The surface this antibody Fv covers is a patch of strands, with an adjoining acidic loop, on a DUF3168 domain-containing protein from Hyphomicrobiales. All structures and outcomes here come from computation, not experiment.

Target: MTSANMELQKAVYLALSGDAALAAKLGGPNIYDHIPAAAAFPYVTFGQTAVYDWSTDSEVGDEHLFTIHVWARAGGRKQVLEIMELIATRITQAALTLDGHRLINMALQYSQARNDDERDGYHGLLRYRAVTEQA

Starting design: VH: EVQLVQSGAEVKKPGSSVKVSCKASGGTLSSGTSSWVRQAPGQGLEWMGGISLKKGKTNYAQKFQGRVTITADESTSTAYMELSSLRSEDTAVYYCARRVKKPPEKYPSWGQGTLVTVSS VL: NFMLTQPHSVSESPGKTVTISCTRSSGEIEDYYYYWYQQRPGSAPTTVIYRDDQRASGVPDRFSGSIDSSSNSASLTISGLKTEDEADYYCQSDEGYNRPQVFGGGTKLTVL

The predicted pose of the binder on its target:
């Protein structure tokens, strides 16, 4: 049985990579688990994940804390905010399917956009909390 | 709210072992993670290890690997921590902590502590 | 592994506001949860804040928690300080249920 976290990450990736509006704003399939050496801006990456025990007496469950990162340069803060909105909208609307698990709750906890001096650009962050139960 | 009641204080000789119990009431140990944390006199909190019964996982701090054994008995809602090869440096108050599984609250409740004194 | 660094002590007058920091040595602050525990002399710790900013049951709303990406730190803020708030405060985090839990070194709060 694939872990709930692996299924969740796969489902989120597929929902985002399959969204036409997001692809248009990114100018390509610029969603990465690992950043390529010469990644073209803008692009999206997945942050670290933490999985906490959310089991009850009757159910095996997980609490997932993860982040989605948006990186932009020429388009500035506006581009980052637009991409973040598309990501949040898509995740809210998507019917995420996790093989062998039930998605109980998926919520944006907070988001921010700030200057990214290291890359001479802008960085957006979306922090999500999800709860799953083993099916 | 889950209440955690620990076994009483113990005085032990170097080289011996101690087994501290932590009984949960108002809930069960099958949900959530039970952790053990110690505090030497005048010192901070130090995590020793924990057990998640539903996940079937036990995890120990590297410092205690090989000396600590954490177990739980679901039928009595009691967790145990056994520390072997005791040294004087193991003199501390030993706490159990357990995250309550009742939504929406999932935060640790703490036992009252068990003083273990290791002296010759 | 990572470390959580707290100031050794802080002090402030009754009625004022104090903030206790908890700086994470590696990894991003926003990727994990942070907990705050209060320990009065001779007593077991009690949970004050869980999951960054949630108050435990019975904790007055003058206690609040936050995280800050720019300083890579979590914070406990206590407003309207009372003499009963004098205690040691510990932050704690981990990287998941099957990973080590890490405590900060603790902060002694004195209410002058």
């Amino acid at each position: 049985m694939t872990s709930a976290n692996m299924e969740l990450q796969k489902a989120v990736y597929l929902a985002l990579s399959g969204d036409a509006a997001l692809a248009a704003k990114l100018g390509g399939p610029n969603i990465y688990d690992h950043i390529p050496a010469a990644a073209a801006f803008p692009y999206v990456t997945f942050g670290q994940t933490a999985v906490y025990d959310w089991s009850t007496d009757s159910e095996v469950g997980d609490e997932h804390l993860f982040t989605i990162h948006v990186w932009a340069r020429a388009g500035g803060r506006k581009q980052v905010l637009e991409i973040m909105e598309l990501i949040a909208t898509r995740i809210t609307q998507a019917a995420l399917t996790l093989d062998g698990h039930r998605l109980i709750n998926m919520a944006l906890q907070y988001s921010q956009a700030r200057n990214d001096d290291e890359r001479d650009g802008y960085h957006g962050l979306l922090r999500y909390r999800a709860v799953t139960e083993q099916a | 709210e889950v209440q955690l009641v620990q076994s009483g204080a113990e005085v032990k000789k170097p080289g011996s072992s101690v087994k501290v119990s932590c009984k949960a009431s108002g809930g069960t140990l099958s949900s959530g993670t039970s952790s053990w944390v110690r505090q030497a006199p005048g010192q901070g909190l130090e995590w020793m290890g924990g057990i998640s019964l539903k996940k079937g996982k036990t995890n120990y701090a590297q410092k205690f690997q090989g000396r600590v054994t954490i177990t739980a008995d679901e039928s009595t809602s009691t967790a145990y921590m056994e520390l072997s090869s005791l040294r004087s440096e193991d003199t501390a108050v030993y706490y159990c902590a357990r995250r309550v599984k009742k939504p929406p609250e999932k935060y640790p409740s703490w036992g009252q502590g068990t003083l273990v004194t290791v002296s010759s | 592994n990572f470390m959580l660094t707290q100031p050794h002590s802080v002090s402030e007058s009754p009625g004022k506001t104090v903030t206790i920091s908890c700086t994470r040595s590696s990894g991003e602050i926003e990727d994990y949860y942070y907990y705050w525990y209060q320990q009065r002399p001779g007593s077991a710790p009690t949970t004050v804040i869980y999951r960054d900013d949630q108050r435990a049951s019975g904790v007055p709303d003058r206690f609040s928690g936050s995280i800050d990406s720019s300083s890579n730190s979590a914070s406990l803020t206590i407003s309207g300080l009372k003499t009963e708030d004098e205690a040691d405060y510990y932050c704690q985090s981990d990287e998941g249920y099957n990973r080590p839990q890490v405590f900060g070194g603790g902060t002694k709060l004195t209410v002058l």

Numbering runs sequentially along each chain, not by an antibody scheme. Binder residues are marked heavy or light; all others are the target's. Each round begins from the running best, initially the starting design.

Q: Are heavy S30Y and R99N with light G96A and Y97T predicted to enhance affinity, reduce it or leave it unchanged?

A: To reduce it. Light Tyr97 pairs backbones with Val51 and lies against Val51, Tyr52 and Asp53, whereas threonine holds no lasting contact. Light Asp94 also loses its backbone hydrogen bond to Tyr52. The other substituted positions make glancing contact at most, so a loosened hold on this strand is the likeliest cause.

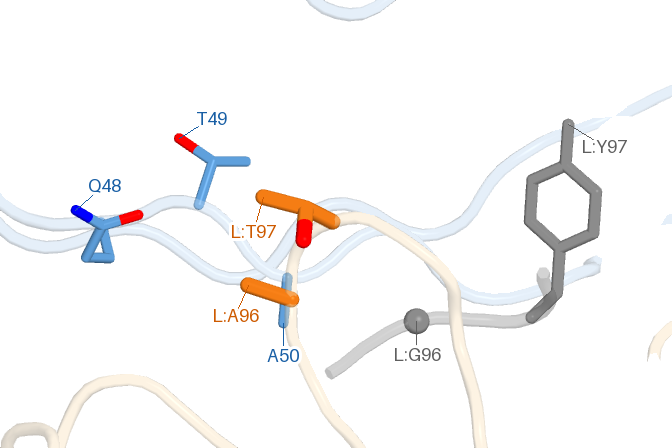
Light Y97T and G96A near Gln48, Thr49 and Ala50, with the old binder laid onto the new pose (old side chains gray, new orange, target residues blue). Each close-up shows one of several predicted models, with close polar atoms joined by dashes; a bond that most other predictions lack is treated as absent in the text.

Q: Would heavy K55Y with light G96S change predicted binding?

A: Yes, it weakens. Heavy Lys55 forms a salt bridge with Asp62, bonds to the Gly61 backbone and rests against Asp53 and Val60. Tyrosine offers only a hydrogen bond to Asp62, and heavy Ser52 loses its bond to Asp53. Light Ser96 gains one to the Val51 backbone, but this probably cannot repay the loss of positive charge beside acidic residues.

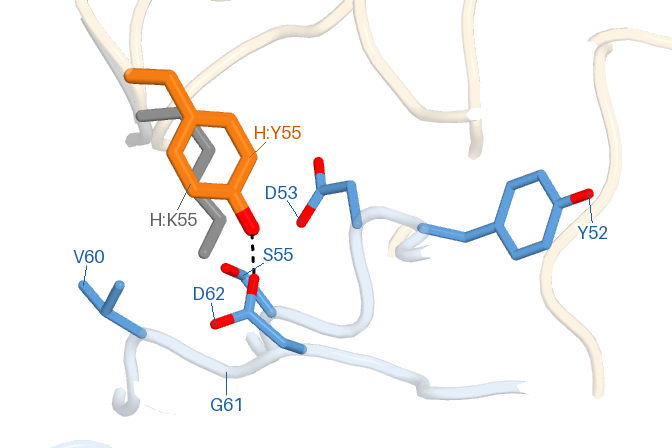
Heavy K55Y near Asp53, Val60, Gly61 and Asp62.

Q: Do light E95D and Y97F cost us any predicted binding?

A: Yes, a great deal. Light Phe97 keeps the backbone pairing with Val51 but leaves Tyr52 and Asp53, and the shorter light Asp95 loses a faint contact. Hydrogen bonds from light Tyr33 to Gln109 and light Asp94 to Tyr52 disappear while other contacts form, suggesting an unfavorable shift in pose.

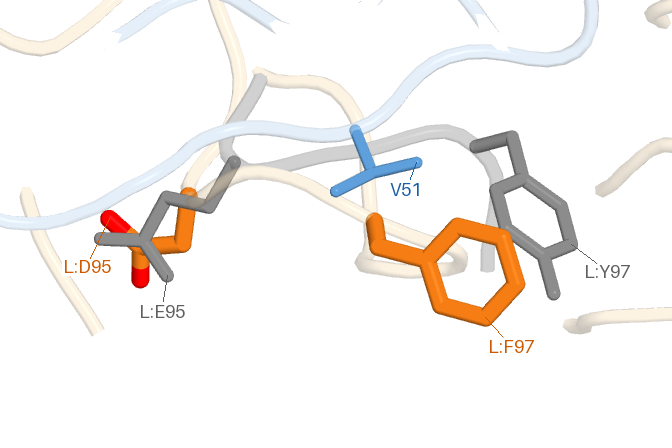
Light Y97F and E95D near Val51, with the old binder laid onto the new pose.

Q: Do heavy T28S, K55R and K106N with light Y33F give better predicted affinity than the running best?

A: No, about equal. Light Phe33 preserves the ring's packing on Tyr52, Glu63 and Leu65, but without the hydroxyl it loses bonds to Glu63 and Gln109. Heavy position 28 loses its bond to Asp57. Meanwhile, heavy Arg55 bridges both Asp53 and Asp62, and heavy Asn106 bonds to the Asp53 backbone. Gains and losses may cancel, and the starting design stays.

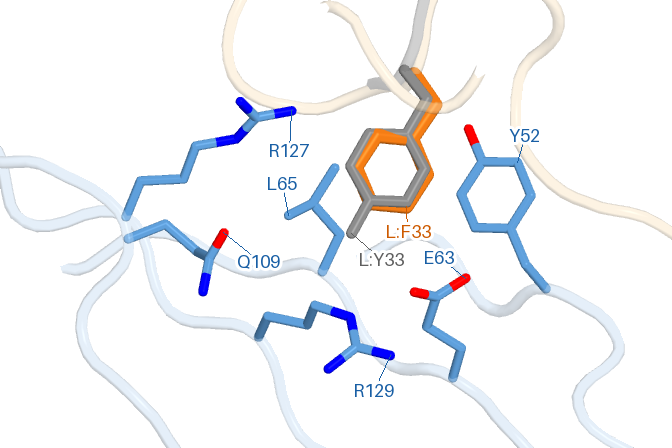
Light Y33F near Tyr52, Glu63, Leu65 and Gln109.

Q: How do we categorise light D31N with Y97S: affinity-enhancing, reducing or neutral?

A: Affinity-enhancing, by prediction, and both are carried forward. Light Ser97 retains the Val51 backbone pairing and contact with Tyr52 and Asp53, and adds a hydrogen bond to the Asp53 backbone. Light Asp94 now bonds to Tyr52 through its side chain instead of its backbone. Light Asn31 keeps the Thr67 bond while shedding a charge. A small hydroxyl side chain may fit the strand more closely, though neither substitution is tested alone.

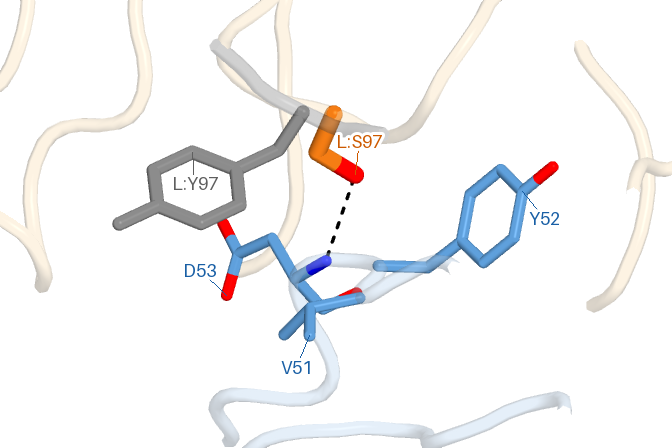
Light Y97S beside Val51, Tyr52 and Asp53.

Q: Would heavy S30G with light S97N bind any differently from the running best?

A: Yes, more weakly in the model. Heavy position 30 only grazes Asp57 either way. Light Asn97 still pairs with Val51 but lacks serine's bond to the Asp53 backbone. That loss is a plausible cause, as is extra loop flexibility from glycine.

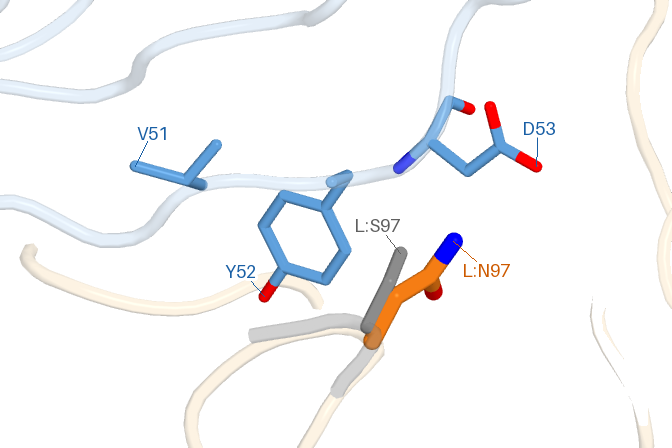
Light S97N beside Val51, Tyr52 and Asp53.

Q: Is there a cost to heavy S31R and R99L with light R51Y and S97Q?

A: Yes, predicted binding falls sharply. Light Gln97 keeps serine's contacts, and heavy Arg31 trades Thr56 packing for a salt bridge with Asp57. However, light Tyr51 gives up the Glu63 salt bridge, and heavy Leu99 loses arginine's bond to the Asp53 backbone. Removing these arginines from an acidic surface probably outweighs the gain.

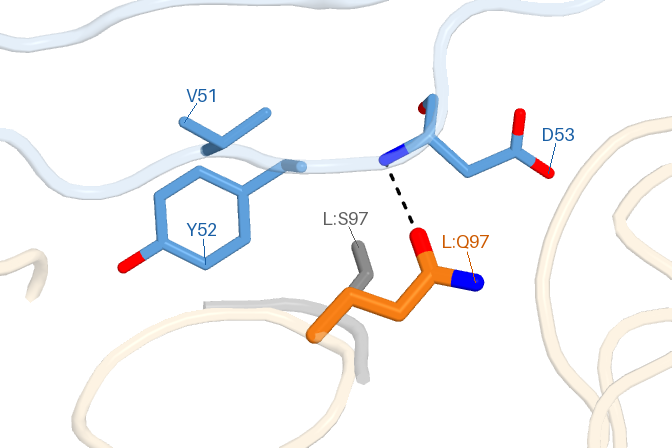
Light S97Q beside Val51, Tyr52 and Asp53.

Q: Do light Y33M, D52E, D94V and S97M improve on the running best?

A: No, predicted affinity is far poorer. The variant cannot be placed reliably on the target, so its contacts are unknown. Light Tyr33, Asp94 and Ser97 all meet Tyr52 in the running best, and light Asp52 bridges to Arg127. Replacing them together may dismantle the centre of the interface.

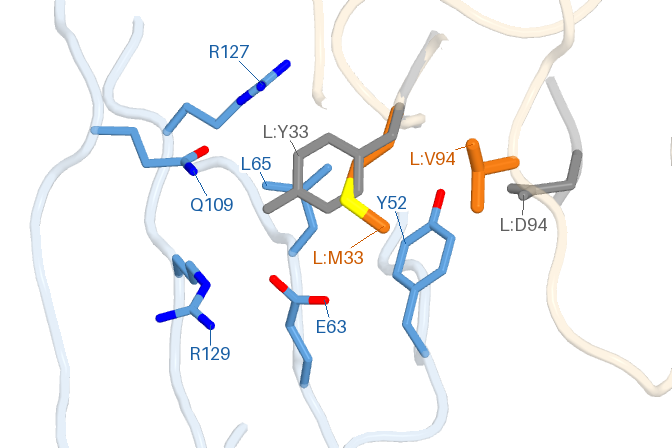
Light Y33M and D94V near Tyr52, Glu63 and Leu65, with the variant laid onto the earlier design's pose.

Q: Are heavy K54V and R99L with light E30N and G96V affinity-enhancing, reducing or neutral?

A: Strongly affinity-reducing, as computed. Heavy Lys54 stretches along the loop from Ser55 to Val60 and bonds to the Asp57 backbone, while the short valine merely brushes the target. Heavy Leu99 and light Ser97 both lack the earlier bonds to the Asp53 backbone. Light Asn30 keeps its position's contacts, and light Val96 takes over Ala50 from light Tyr32. Losing the long, basic side chains seems the likeliest explanation.

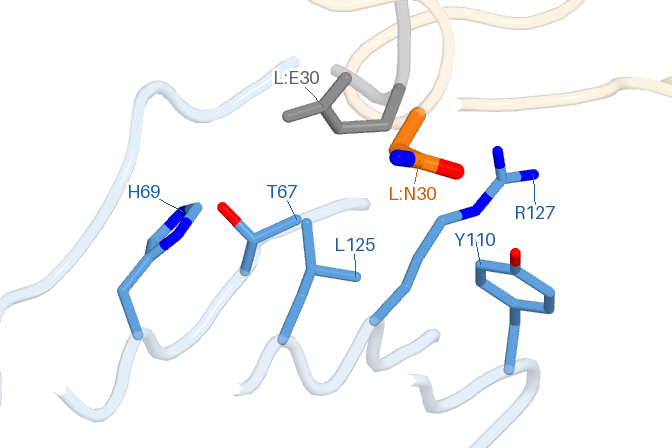
Light E30N near Leu125 and Arg127.

Q: Would light E30I, N31D, Y33R and S97G alter predicted binding?

A: Yes, it is weaker. Light Ile30 spreads across Thr67, Tyr110, Leu125 and Arg127, and light Arg33 gains a salt bridge with Glu63. But light Tyr33's bonds to Tyr52 and Gln109 go, light Asp31 leaves Thr67, and light Gly97 retains only its backbone pairing. The new contacts apparently fail to compensate.

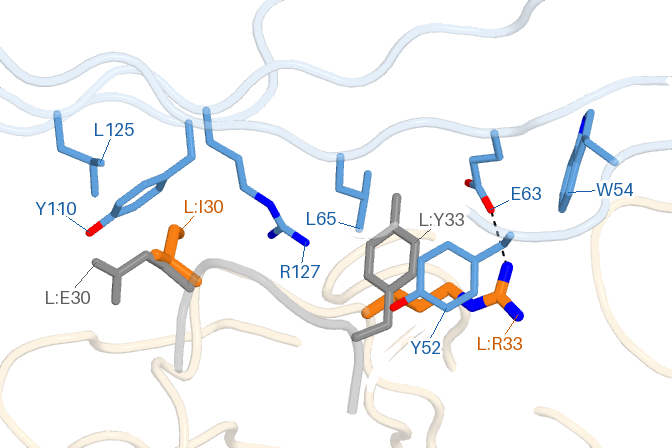
Light Y33R and E30I near Tyr52, Glu63, Tyr110, Leu125 and Arg127.

Q: Do heavy S31T, K55R and E105I with light G96S cost us anything?

A: Yes, much predicted binding is lost. Heavy Arg55 gains a salt bridge with Asp53 but leaves Val60, and heavy Thr31 moves from Thr56 to Asp57. Heavy Ile105 skims Trp54, light Ser96 rests on Val51, and light Asp94 reverts to bonding Tyr52 through its backbone. These modest changes do not explain so large a drop.

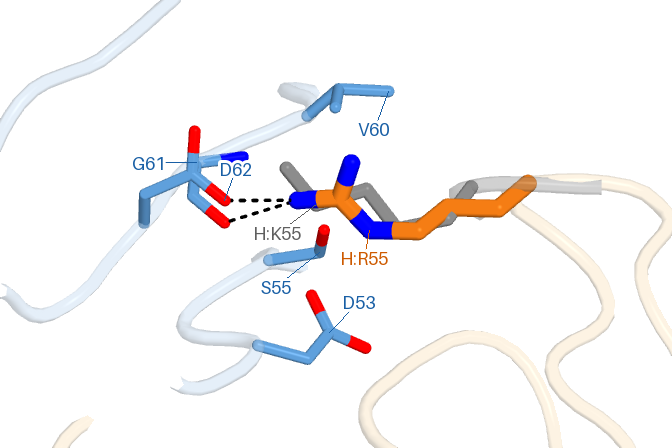
Heavy K55R near Asp53, Val60, Gly61 and Asp62.

Q: Do heavy S52A and K101L with light Y32N and R99Y give better affinity than the running best?

A: Yes, predicted affinity is better, and all are carried forward. Heavy Leu101 settles against Trp54 and Thr56, where lysine only grazed Asp57. Heavy Ala52 packs against Asp53 instead of bonding to it, perhaps freeing that acid for its new salt bridge with heavy Lys55. Light Asn32 exchanges contacts with Gln48 and Ala50 for a hydrogen bond to Tyr52, while light Asn31 loses Thr67. Light position 99 makes no lasting contact either way. Covering the tryptophan ring with leucine plausibly helps, but the gain belongs to the set.

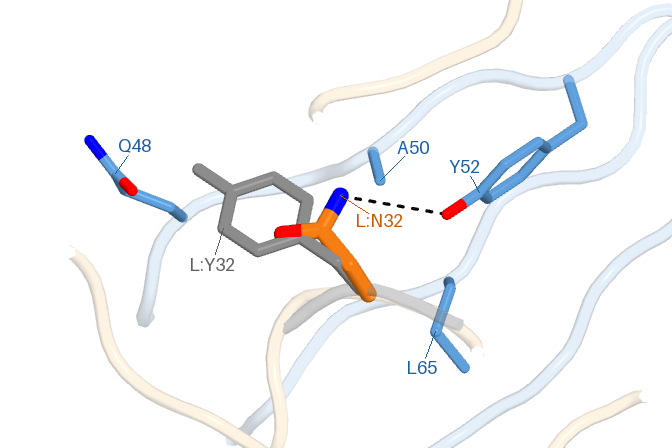
Light Y32N near Gln48, Ala50, Tyr52 and Leu65.

Q: Which category fits heavy T28S with S34I: enhancing, reducing or neutral?

A: Affinity-neutral in the prediction, so the running best stays. Heavy position 28 loses only a fleeting touch on Asp57, and heavy position 34 has no stable contact before or after. Light Arg51 picks up Trp54, with no evident benefit.

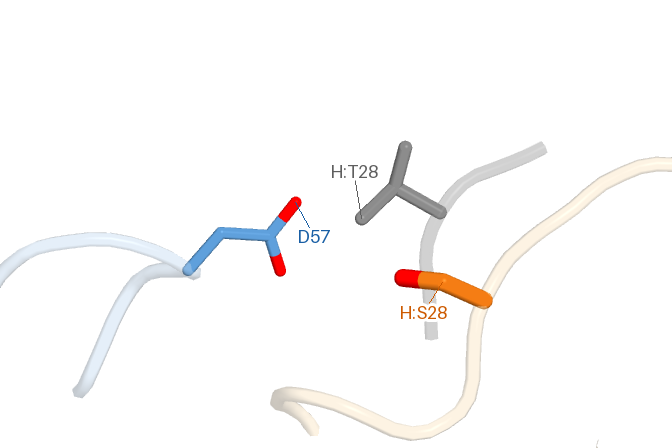
Heavy T28S near Asp57.

Q: Would heavy S30R, A52S, K55R and L101T make any difference to predicted binding?

A: No, essentially none, and they are not kept. Heavy Arg30 trades a hydrogen bond to Asp57 for packing, and heavy Ser52 hardly reaches Asp53. Heavy Arg55 preserves the salt bridges, while heavy Thr101 stays on Trp54 and bonds to the Ser55 backbone. The main interactions seem to survive.

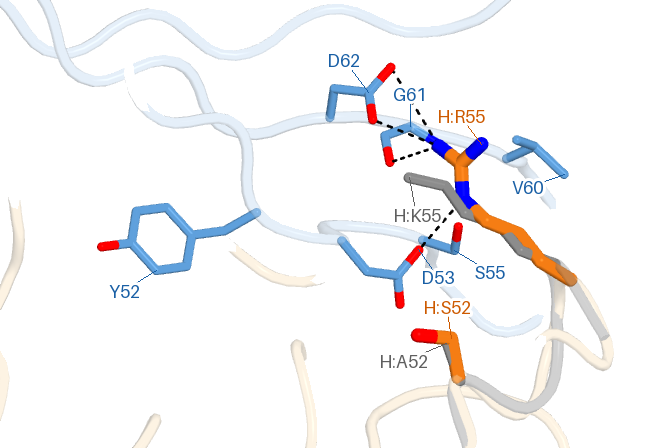
Heavy K55R and A52S near Asp53, Gly61 and Asp62.

The overall best comes from round 12 and is predicted to bind far better than the start. It carries heavy S52A and K101L with light D31N, Y32N, Y97S and R99Y.

Final design: VH: EVQLVQSGAEVKKPGSSVKVSCKASGGTLSSGTSSWVRQAPGQGLEWMGGIALKKGKTNYAQKFQGRVTITADESTSTAYMELSSLRSEDTAVYYCARRVLKPPEKYPSWGQGTLVTVSS VL: NFMLTQPHSVSESPGKTVTISCTRSSGEIENNYYYWYQQRPGSAPTTVIYRDDQRASGVPDRFSGSIDSSSNSASLTISGLKTEDEADYYCQSDEGSNYPQVFGGGTKLTVL

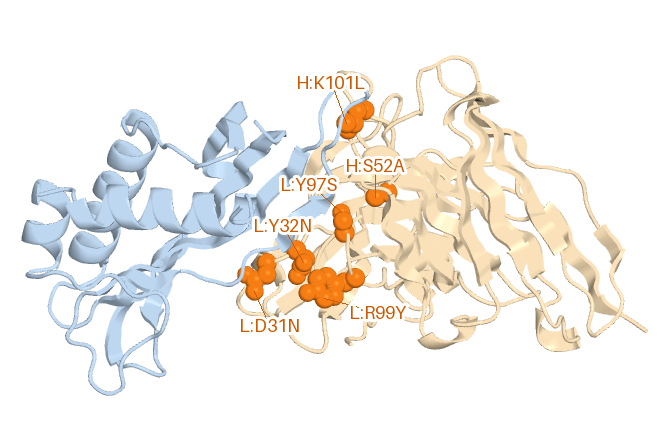
The final complex, with the target pale blue, the binder pale orange and side chains that differ from the start as orange spheres.

Because substitutions always come in groups, preferences at single positions are inferences. Along the strand from Val51 to Asp53, the predictions favor backbone pairing by a small hydrogen-bonding residue, light Ser97. Around Tyr52 they favor polar partners, light Asn32 and Asp94, and an aromatic ring at light 33 that also covers Glu63 and Leu65. Light Arg51 and Asp52 supply opposite charges for Glu63 and Arg127.

At the acidic loop, the predictions favor long, basic side chains at heavy 54, 55 and 99, a small residue at heavy 52, and an uncharged one at heavy 101 against Trp54. They argue against removing those positive charges, replacing Tyr52's partners wholesale, or adding a side chain at light Gly96, since every set that does so fares worse.